Researcher: The target is a gene transfer agent family protein from Sphingomonadaceae, and the binder is a 75-residue minibinder.

Target sequence: MHTNPHQSRSAVLENVFVHDGYFRLALRIGELITLQEKTGVGPYVLANRIVHGEWRVTDITETVRLALIGGGMGEQQAYDLVTRAITPGNLMTYAGLAGEALFAAIMGVDDEQPEAIDGEGDEDPFPQTPVD

Starting binder sequence: MKLSKEEVEINIANVERMLRTFERFAEKFLEQMEESKDNPEKLERAKEKFELAGLFYDVLARELENLKEELERAQ

Predicted starting complex, target first:
């Protein structure tokens, strides 16, 4: 298994169900900068905006899309998945997922890292063929 | 837009996972509040994060209720 980390992998969500599969989500520094540019606010303000019902649809869709990219998904693949996955009927579930990804990133950027769902010491979080 | 029983069960499990994640965040922020009693700036930030985690938990708890009702209708 491999990642393309700008930083550590401490803010990684493993085995996250999105639409029809299980994926890795992470908002690395590069994704956070892009998200700030697209939404016009920093990650903490964005999380507040989402949970208080003041979100724009792109606040949710871009957070999830960029988190998929930061987790290793290609840009076109992430766009295609989000476009199919997030619909008017399930926006609030994905608002929660966007919040989760933002929380993982904020804890690593603003404050001490929590014990996330990341199983660092055990093994590769995905049962995939090791790259090595 | 009708989900099968299996699809609803998968969505329930995913929301339950997210609920557990926000519970863990809330627990960590509560610990930070206790550890930060002598530092007003850290205490305020920890409290704000705790409250925000609670709001996300509440949203997802409502989503879980909706999915469980849908499961009862899926056959």
């Amino acid at each position: 298994m491999h990642t393309n980390p700008h930083q550590s992998r401490s803010a990684v969500l493993e085995n996250v169900f999105v639409h029809d599969g299980y994926f890795r989500l992470a908002l690395r520094i590069g994704e956070l900068i892009t998200l700030q540019e697209k939404t016009g606010v920093g990650p903490y303000v964005l999380a507040n905006r989402i949970v208080h019902g003041e979100w724009r649809v792109t606040d949710i869709t871009e957070t999830v899309r960029l988190a998929l990219i930061g987790g290793g998904m290609g840009e076109q693949q992430a766009y295609d998945l989000v476009t199919r996955a997030i619909t008017p009927g399930n926006l609030m579930t994905y608002a929660g997922l966007a919040g989760e990804a933002l929380f993982a990133a904020i804890m690593g950027v603003d404050d001490e890292q929590p014990e996330a769902i990341d199983g660092e010491g055990d093994e590769d979080p995905f049962p995939q063929t090791p790259v090595d | 837009m009708k989900l099968s029983k299996e699809e609803v069960e998968i969505n329930i499990a995913n929301v339950e996972r997210m609920l557990r994640t926000f519970e863990r965040f809330a627990e960590k922020f509560l610990e930070q509040m206790e550890e930060s009693k002598d530092n007003p700036e850290k205490l305020e930030r920890a409290k704000e994060k705790f409250e925000l985690a609670g709001l996300f938990y509440d949203v997802l708890a409502r989503e879980l209720e909706n999915l469980k009702e849908e499961l009862e209708r899926a056959q």

Every effect discussed here comes from comparing how a structure prediction model scores the interfaces, so structures and outcomes alike are computed, not measured. Step 1 makes four substitutions in the starting design: N14→P in helix 1, and L52→A, F56→Y and E63→Q in helix 2. What does each old residue do?

Modeller: N14 hydrogen-bonds to the backbone of the target's F17. L52 packs against the target's Y44, A47, N48, V51 and F103, and F56 covers much of the same greasy surface, from A47 to F103. E63 rests on M92 and hydrogen-bonds to T93. With all four changed, the modelled interaction gets much weaker, and the starting design remains the template. The model finds no dependable docked arrangement, so there are no new contacts to read. One likely contributor is P14, since proline disrupts a helix, but the four changes can't be separated.

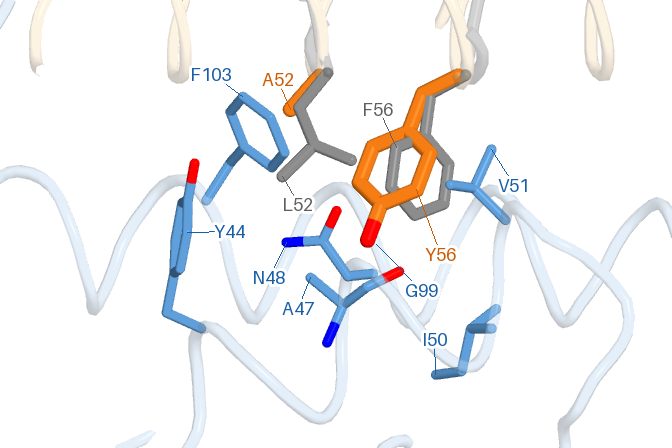
Close-up of F56→Y and L52→A beside target residues Y44, A47, V51 and F103, with old side chains gray, new ones orange and the target's residues blue. In every panel, a dashed line is a polar contact in that particular model; the description keeps to bonds found in a majority of the models.

Researcher: Step 2 puts K28→I in helix 1 and L52→I, V59→K and E63→D in helix 2. What is at stake?

Modeller: K28 has no steady partner on the target, and V59 only grazes V51 and M92. L52 and E63 have the contacts already described. The modelled interaction again becomes much weaker, so the template is unchanged. This time the pose is readable. I28 reaches the target's M107, and K59 hydrogen-bonds to the backbone of M92. However, I52 no longer touches A47 or V51, and D63, with its shorter side chain, loses T93. Some contacts are gained and others lost, and they don't account for so large a drop.

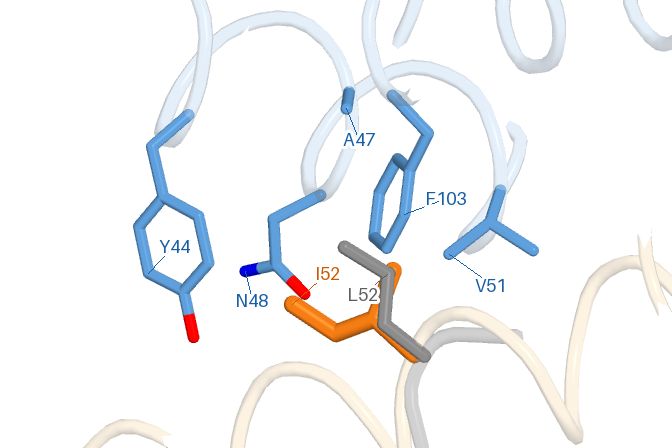
Close-up of L52→I beside target residues Y44, A47, N48, V51 and F103.

Researcher: Step 3 combines N14→M in helix 1 with K42→R and L52→V in helix 2. K42 touches nothing steadily, while N14 and L52 hold the positions you described. What happens?

Modeller: The modelled interaction gets stronger, and all three substitutions join the template. M14 now packs against F17, V18, T93 and Y94 of the target, R42 lies against E123, and V52 keeps only Y44 and F103. The binder also shifts, bringing its L3 to the target's G89 and its N11 into a hydrogen bond with T93. The long, nonpolar M14 probably helps by covering more surface than N14 did, though the three changes arrive together.

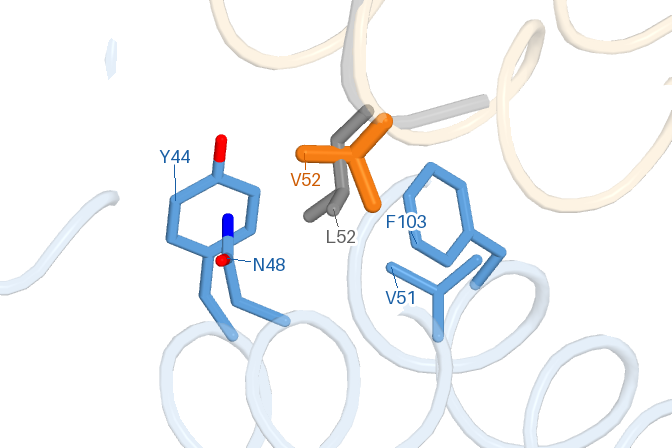
Close-up of L52→V beside target residues Y44, N48, V51 and F103.

Researcher: From that new template, step 4 makes L3→F in the N-terminal loop, N11→Q in helix 1 and F56→E in helix 2. What do the old residues contribute?

Modeller: L3 packs on G89 and N90, N11 hydrogen-bonds to T93, and F56 fills the nonpolar area around A47, I50, V51, G96, G99 and F103. With the substitutions, the modelled interaction gets weaker, and the template stands. The binder docks differently: F3 loses steady contact, Q11 hydrogen-bonds to the backbone of V51, and E56 keeps only a hydrogen bond to Y44. A charged side chain is probably a poor replacement for an aromatic ring on such a greasy surface.

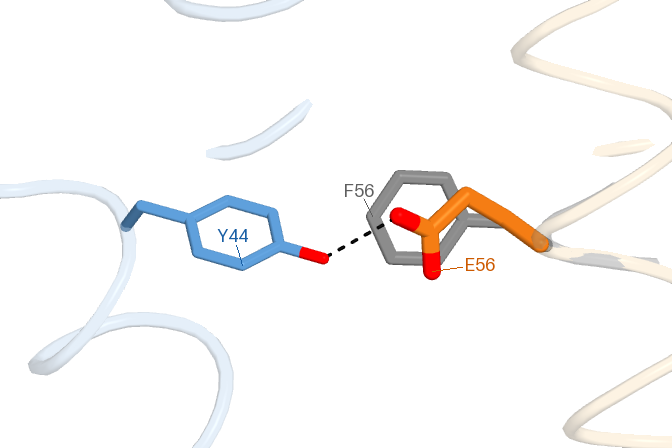
Close-up of F56→E beside target residue Y44.

Researcher: Step 5 takes K28→A and E35→P in helix 1, D38→E in the loop between the helices, and E48→K in helix 2. Which of these residues are in contact?

Modeller: In this template K28 lies against M107, and E48 hydrogen-bonds to Y44 through its own backbone. E35 and D38 touch nothing steadily. The modelled interaction holds level, so nothing is carried forward. A28 still meets M107, and K48 keeps the bond to Y44. That bond doesn't use the side chain, which probably explains why reversing the charge there costs so little.

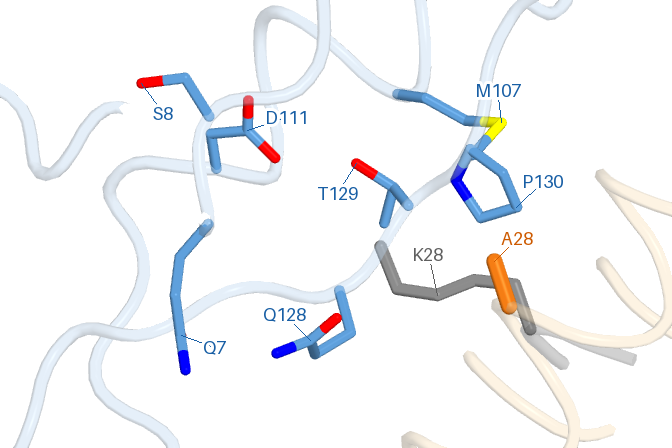
Close-up of K28→A beside target residues including M107 and D111.

Researcher: Step 6 has F25→Y and K28→Q in helix 1 and A53→I in helix 2. Where do they sit?

Modeller: F25 is wedged among the target's E100, F103, A104 and M107. K28 is against M107, and the small A53 lies on F103. The modelled interaction falls off sharply, and the template is kept. Y25 retains F103 and picks up V109 but loses its other partners. Q28 moves to D110, bonding to its backbone, and I53 stays on F103. The added hydroxyl of Y25 may suit this nonpolar pocket badly, though the bulkier I53 could also be to blame.

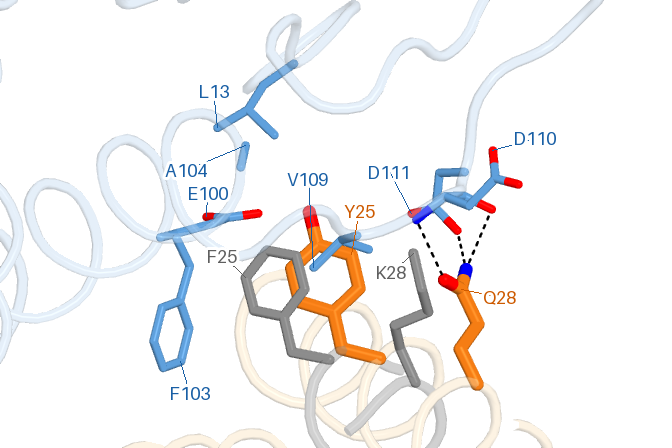
Close-up of F25→Y and K28→Q beside target residues E100, F103, A104, V109 and D110.

Researcher: Step 7 changes M18→S and Q32→N in helix 1, D38→N in the loop and E48→Q in helix 2. Is M18 the main contact?

Modeller: Yes. It packs on T93, G96 and L97, while Q32 grazes D111, D38 touches nothing and E48 has its backbone bond to Y44. The prediction is practically unmoved, so the template remains. S18 gives up the three old contacts and hydrogen-bonds to E100, while Q48 keeps the bond to Y44. The new polar contact may offset the lost packing at position 18.

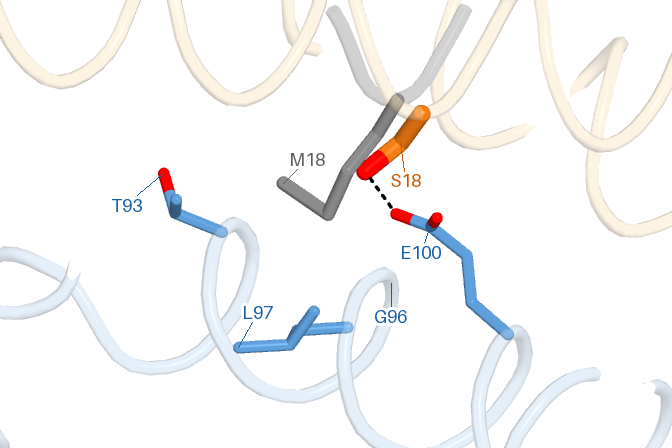
Close-up of M18→S beside target residues T93, G96, L97 and E100.

Researcher: Step 8 makes T21→S, K28→Y and F29→Y in helix 1 and E63→H in helix 2. What are they replacing?

Modeller: T21 hydrogen-bonds to E100, K28 packs on M107, F29 packs on F103 and M107, and E63 now rests only on M92. With all four in place, the modelled interaction gets stronger, and they enter the template together. S21 keeps the bond to E100. Y28 packs on M107 and D111 and bonds to the backbone of D111, Y29 stays on F103 and bonds to D110, and H63 bonds to T93. Tyrosine probably suits this edge because it offers a ring to the nonpolar residues and a hydroxyl to the polar ones. No single substitution can claim the gain.

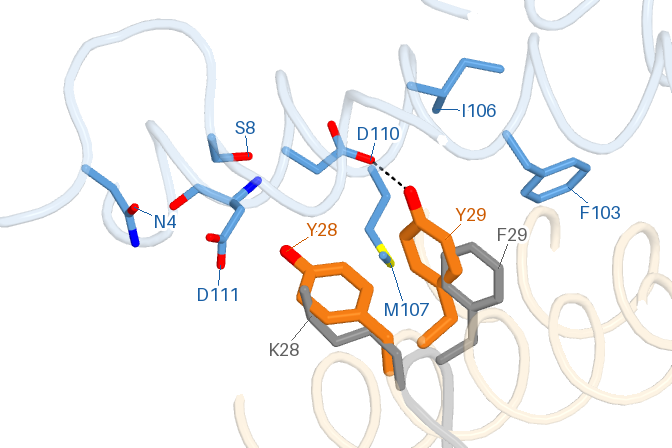
Close-up of K28→Y and F29→Y beside target residues F103, M107, D110 and D111.

Researcher: Step 9 tests L3→F, M14→H, F56→L and H63→K on this newer template. What could they disturb?

Modeller: L3 sits on G89 and N90, M14 on T93 and Y94, F56 in its nonpolar patch, and H63 on M92 and T93. The modelled interaction gets much weaker, and none of the four is kept. The docking is too uncertain to show replacement contacts. L56 is nonpolar but smaller than F56 and has no ring, so it may fill the patch less well. The other three changes remain possible causes.

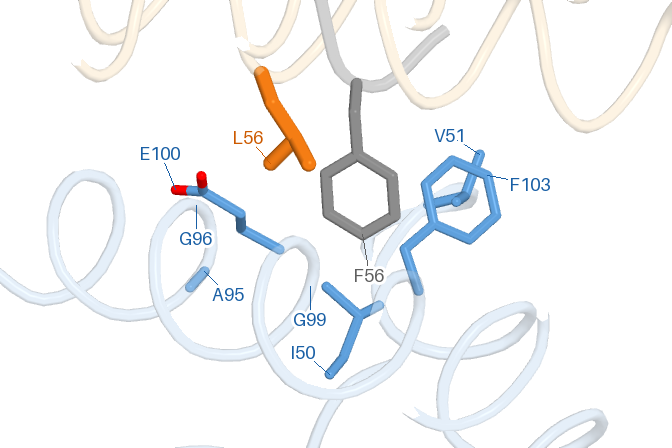
Close-up of F56→L beside target residues I50, V51, G99 and F103.

Researcher: In step 10 the substitutions are N11→L and F22→R in helix 1 and A53→M in helix 2. What do they remove?

Modeller: They remove N11's hydrogen bond to T93, F22's packing on G99, E100 and F103, and A53's snug contact with F103. The predicted interaction collapses, and the template doesn't change. No trustworthy pose emerges. R22 could in principle attract E100, but its charge probably fits poorly where a ring had packed on F103.

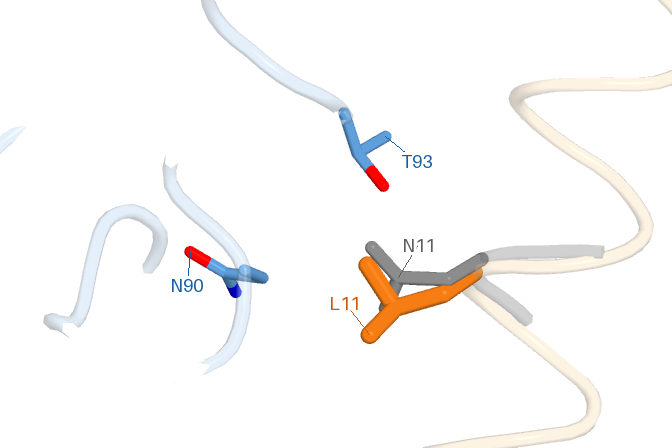
Close-up of N11→L beside target residues N90 and T93.

Researcher: Step 11 changes M14→S in helix 1 and K49→Q and H63→Y in helix 2. What is K49 doing?

Modeller: K49 packs on Y44 and I106 and forms a salt bridge with D110. M14 covers T93 and Y94, and H63 bonds to T93. The modelled interaction becomes much weaker, leaving the template alone, and the pose can't be relied on. Q49 has no charge to pair with D110, which is a plausible part of the loss, but S14 and Y63 are changed too.

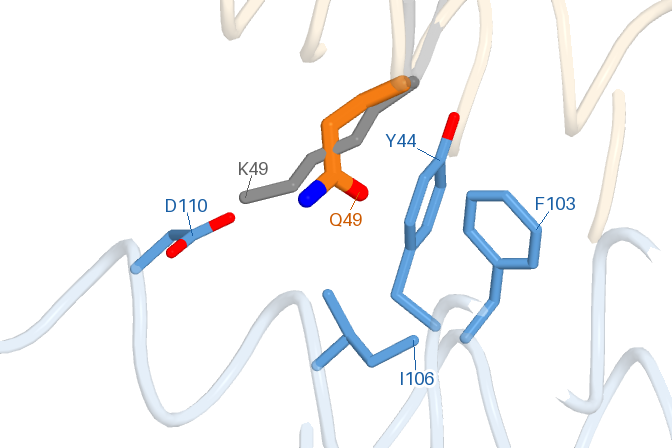
Close-up of K49→Q beside target residues Y44, F103, I106 and D110.

Researcher: Step 12 brings F22→M and Y29→R in helix 1 and L55→K in helix 2. What contacts are involved?

Modeller: F22 packs on G99, E100 and F103. Y29 packs on F103 and bonds to D110, and L55 lies on V51. Again the modelled interaction gets much weaker, and the template survives intact. With no settled pose, the new contacts are unknown. K55 would put a charge against nonpolar V51, a likely cost, while the effect of R29 near acidic D110 is harder to judge.

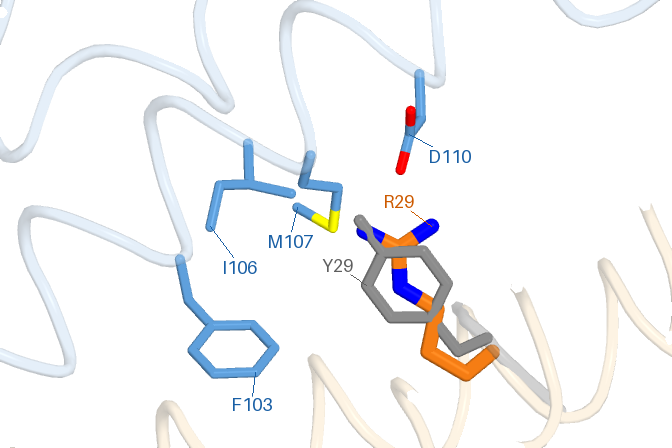
Close-up of Y29→R beside target residues F103, I106, M107 and D110.

Researcher: Step 13 makes L3→N in the loop, I10→V and F25→M in helix 1, and R42→L in helix 2. What does R42 hold now?

Modeller: R42 hydrogen-bonds to the backbone of P114 and packs on E115. L3 touches G89 and N90, I10 touches F17, and F25 fills its pocket around F103 and M107. The predicted interaction weakens drastically, so all four are dropped. The model gives no reliable placement. L42 can neither pair with acidic E115 nor make R42's hydrogen bond, which may matter, but M25 also removes a ring.

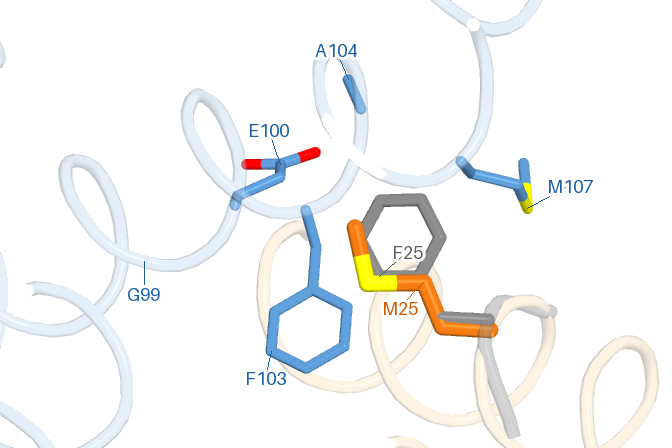
Close-up of F25→M beside target residues G99, E100, F103, A104 and M107.

Researcher: Step 14 alters M1→S in the loop and M18→Q and Y28→R in helix 1. What do those residues touch?

Modeller: M1 brushes G89, M18 packs on T93, G96 and L97, and Y28 packs on M107 and D111 and bonds to the backbone of D111. The modelled interaction is essentially the same, and the template carries on. Q18 bonds to the backbone of T93, and R28 forms a salt bridge with D111. These new polar contacts probably balance what is lost, including the packing of R17 on V16.

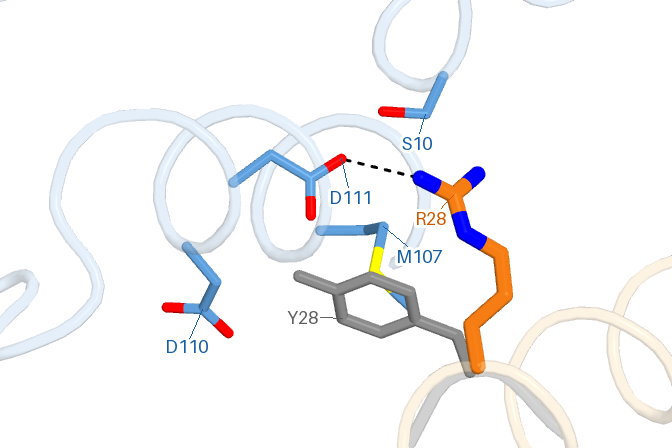
Close-up of Y28→R beside target residues M107, D110 and D111.

Researcher: Step 15 has three substitutions in helix 1: M14→V, M18→T and F22→Y. Do all three residues face the target?

Modeller: They do: M14 meets T93 and Y94, M18 meets T93, G96 and L97, and F22 meets G99, E100 and F103. The modelled interaction gets much weaker, and the template is retained, without a dependable pose for the variant. Position 18 accepts S and Q in other steps, so suspicion leans toward the shorter V14 or the added hydroxyl of Y22. That is an inference, not a separation of the effects.

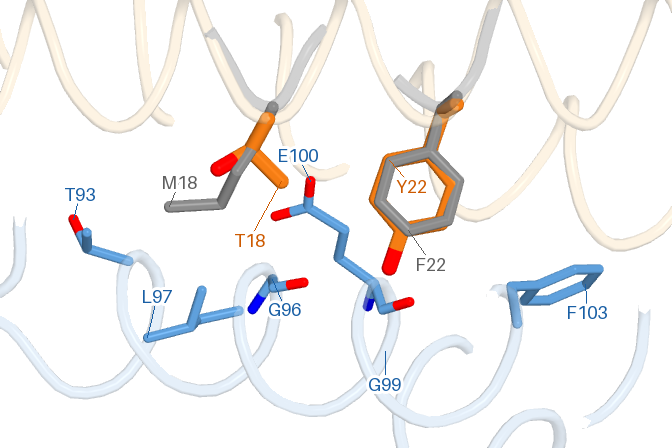
Close-up of F22→Y and M18→T beside target residues T93, G96, L97, E100 and F103.

Researcher: Step 16 repeats M18→Q and Y28→R, now with R73→A near the end of helix 2. Does R73 touch the target?

Modeller: No, it has no steady contact, while M18 and Y28 have the same partners as in step 14. The modelled interaction shows no real change, and the template stays put. Q18 again bonds to the backbone of T93. R28 packs on M107 but this time shows no salt bridge with D111, so that bridge is not a dependable feature. A73 touches nothing, as expected for a residue away from the interface.

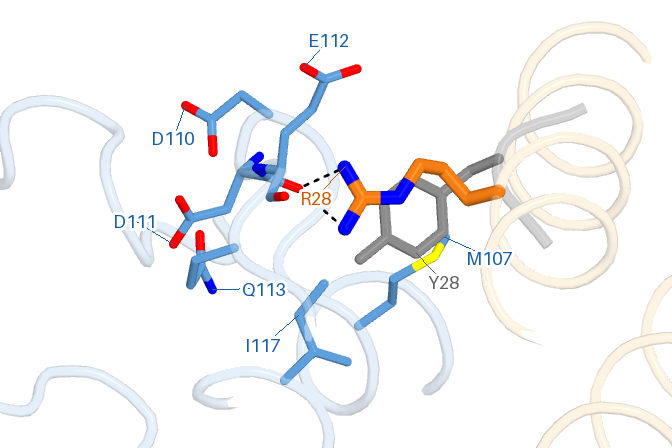
Close-up of Y28→R beside target residues M107, D110 and D111.

Researcher: Which design comes out best overall?

Modeller: The template from step 8, which carries N14→M, T21→S, K28→Y, F29→Y, K42→R, L52→V and E63→H. Its modelled interaction is much stronger than the starting design's.

Best binder sequence: MKLSKEEVEINIAMVERMLRSFERFAEYYLEQMEESKDNPERLERAKEKFEVAGLFYDVLARHLENLKEELERAQ

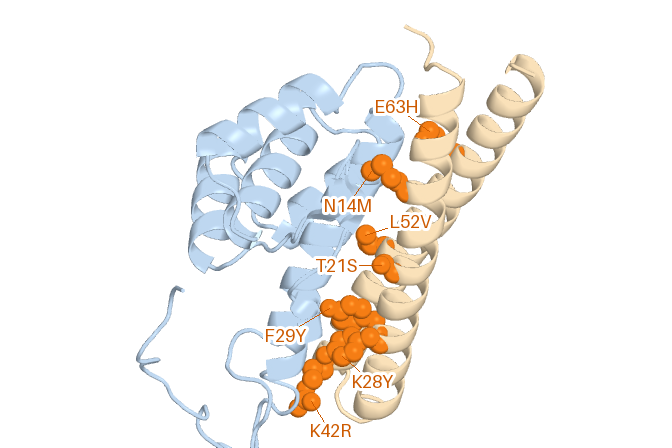
The whole complex, with the target pale blue, the binder pale orange and the side chains that differ from the start shown as orange spheres.

Researcher: So what does this target want from a binder?

Modeller: The predictions favor a nonpolar core centered on the target's F103. F22, F25 and F56 fill it, and every step that replaces one of them weakens the modelled interaction, even when the new residue is Y, M or L. Other changes always come along, so this is a strong pattern rather than proof. A53 is best left small, since both steps that enlarge it fare badly, and V at 52 belongs to an improved set.

Around that core, the predictions favor polar or charged groups that match their neighbors: S21 near E100, Y29 and K49 near D110, R42 by P114 and E115, and N11 and H63 at T93. M14 adds nonpolar cover over T93 and Y94, and H, S and V there appear only in weakened sets.

Positions 18 and 28 are more forgiving. S or Q at 18, and A or R at 28, sit in sets that leave the prediction level. At 48 the side chain matters little, because the backbone makes the bond. The main things to avoid are charge in the nonpolar core, proline within a contacting helix, and loss of the polar partners at its edge.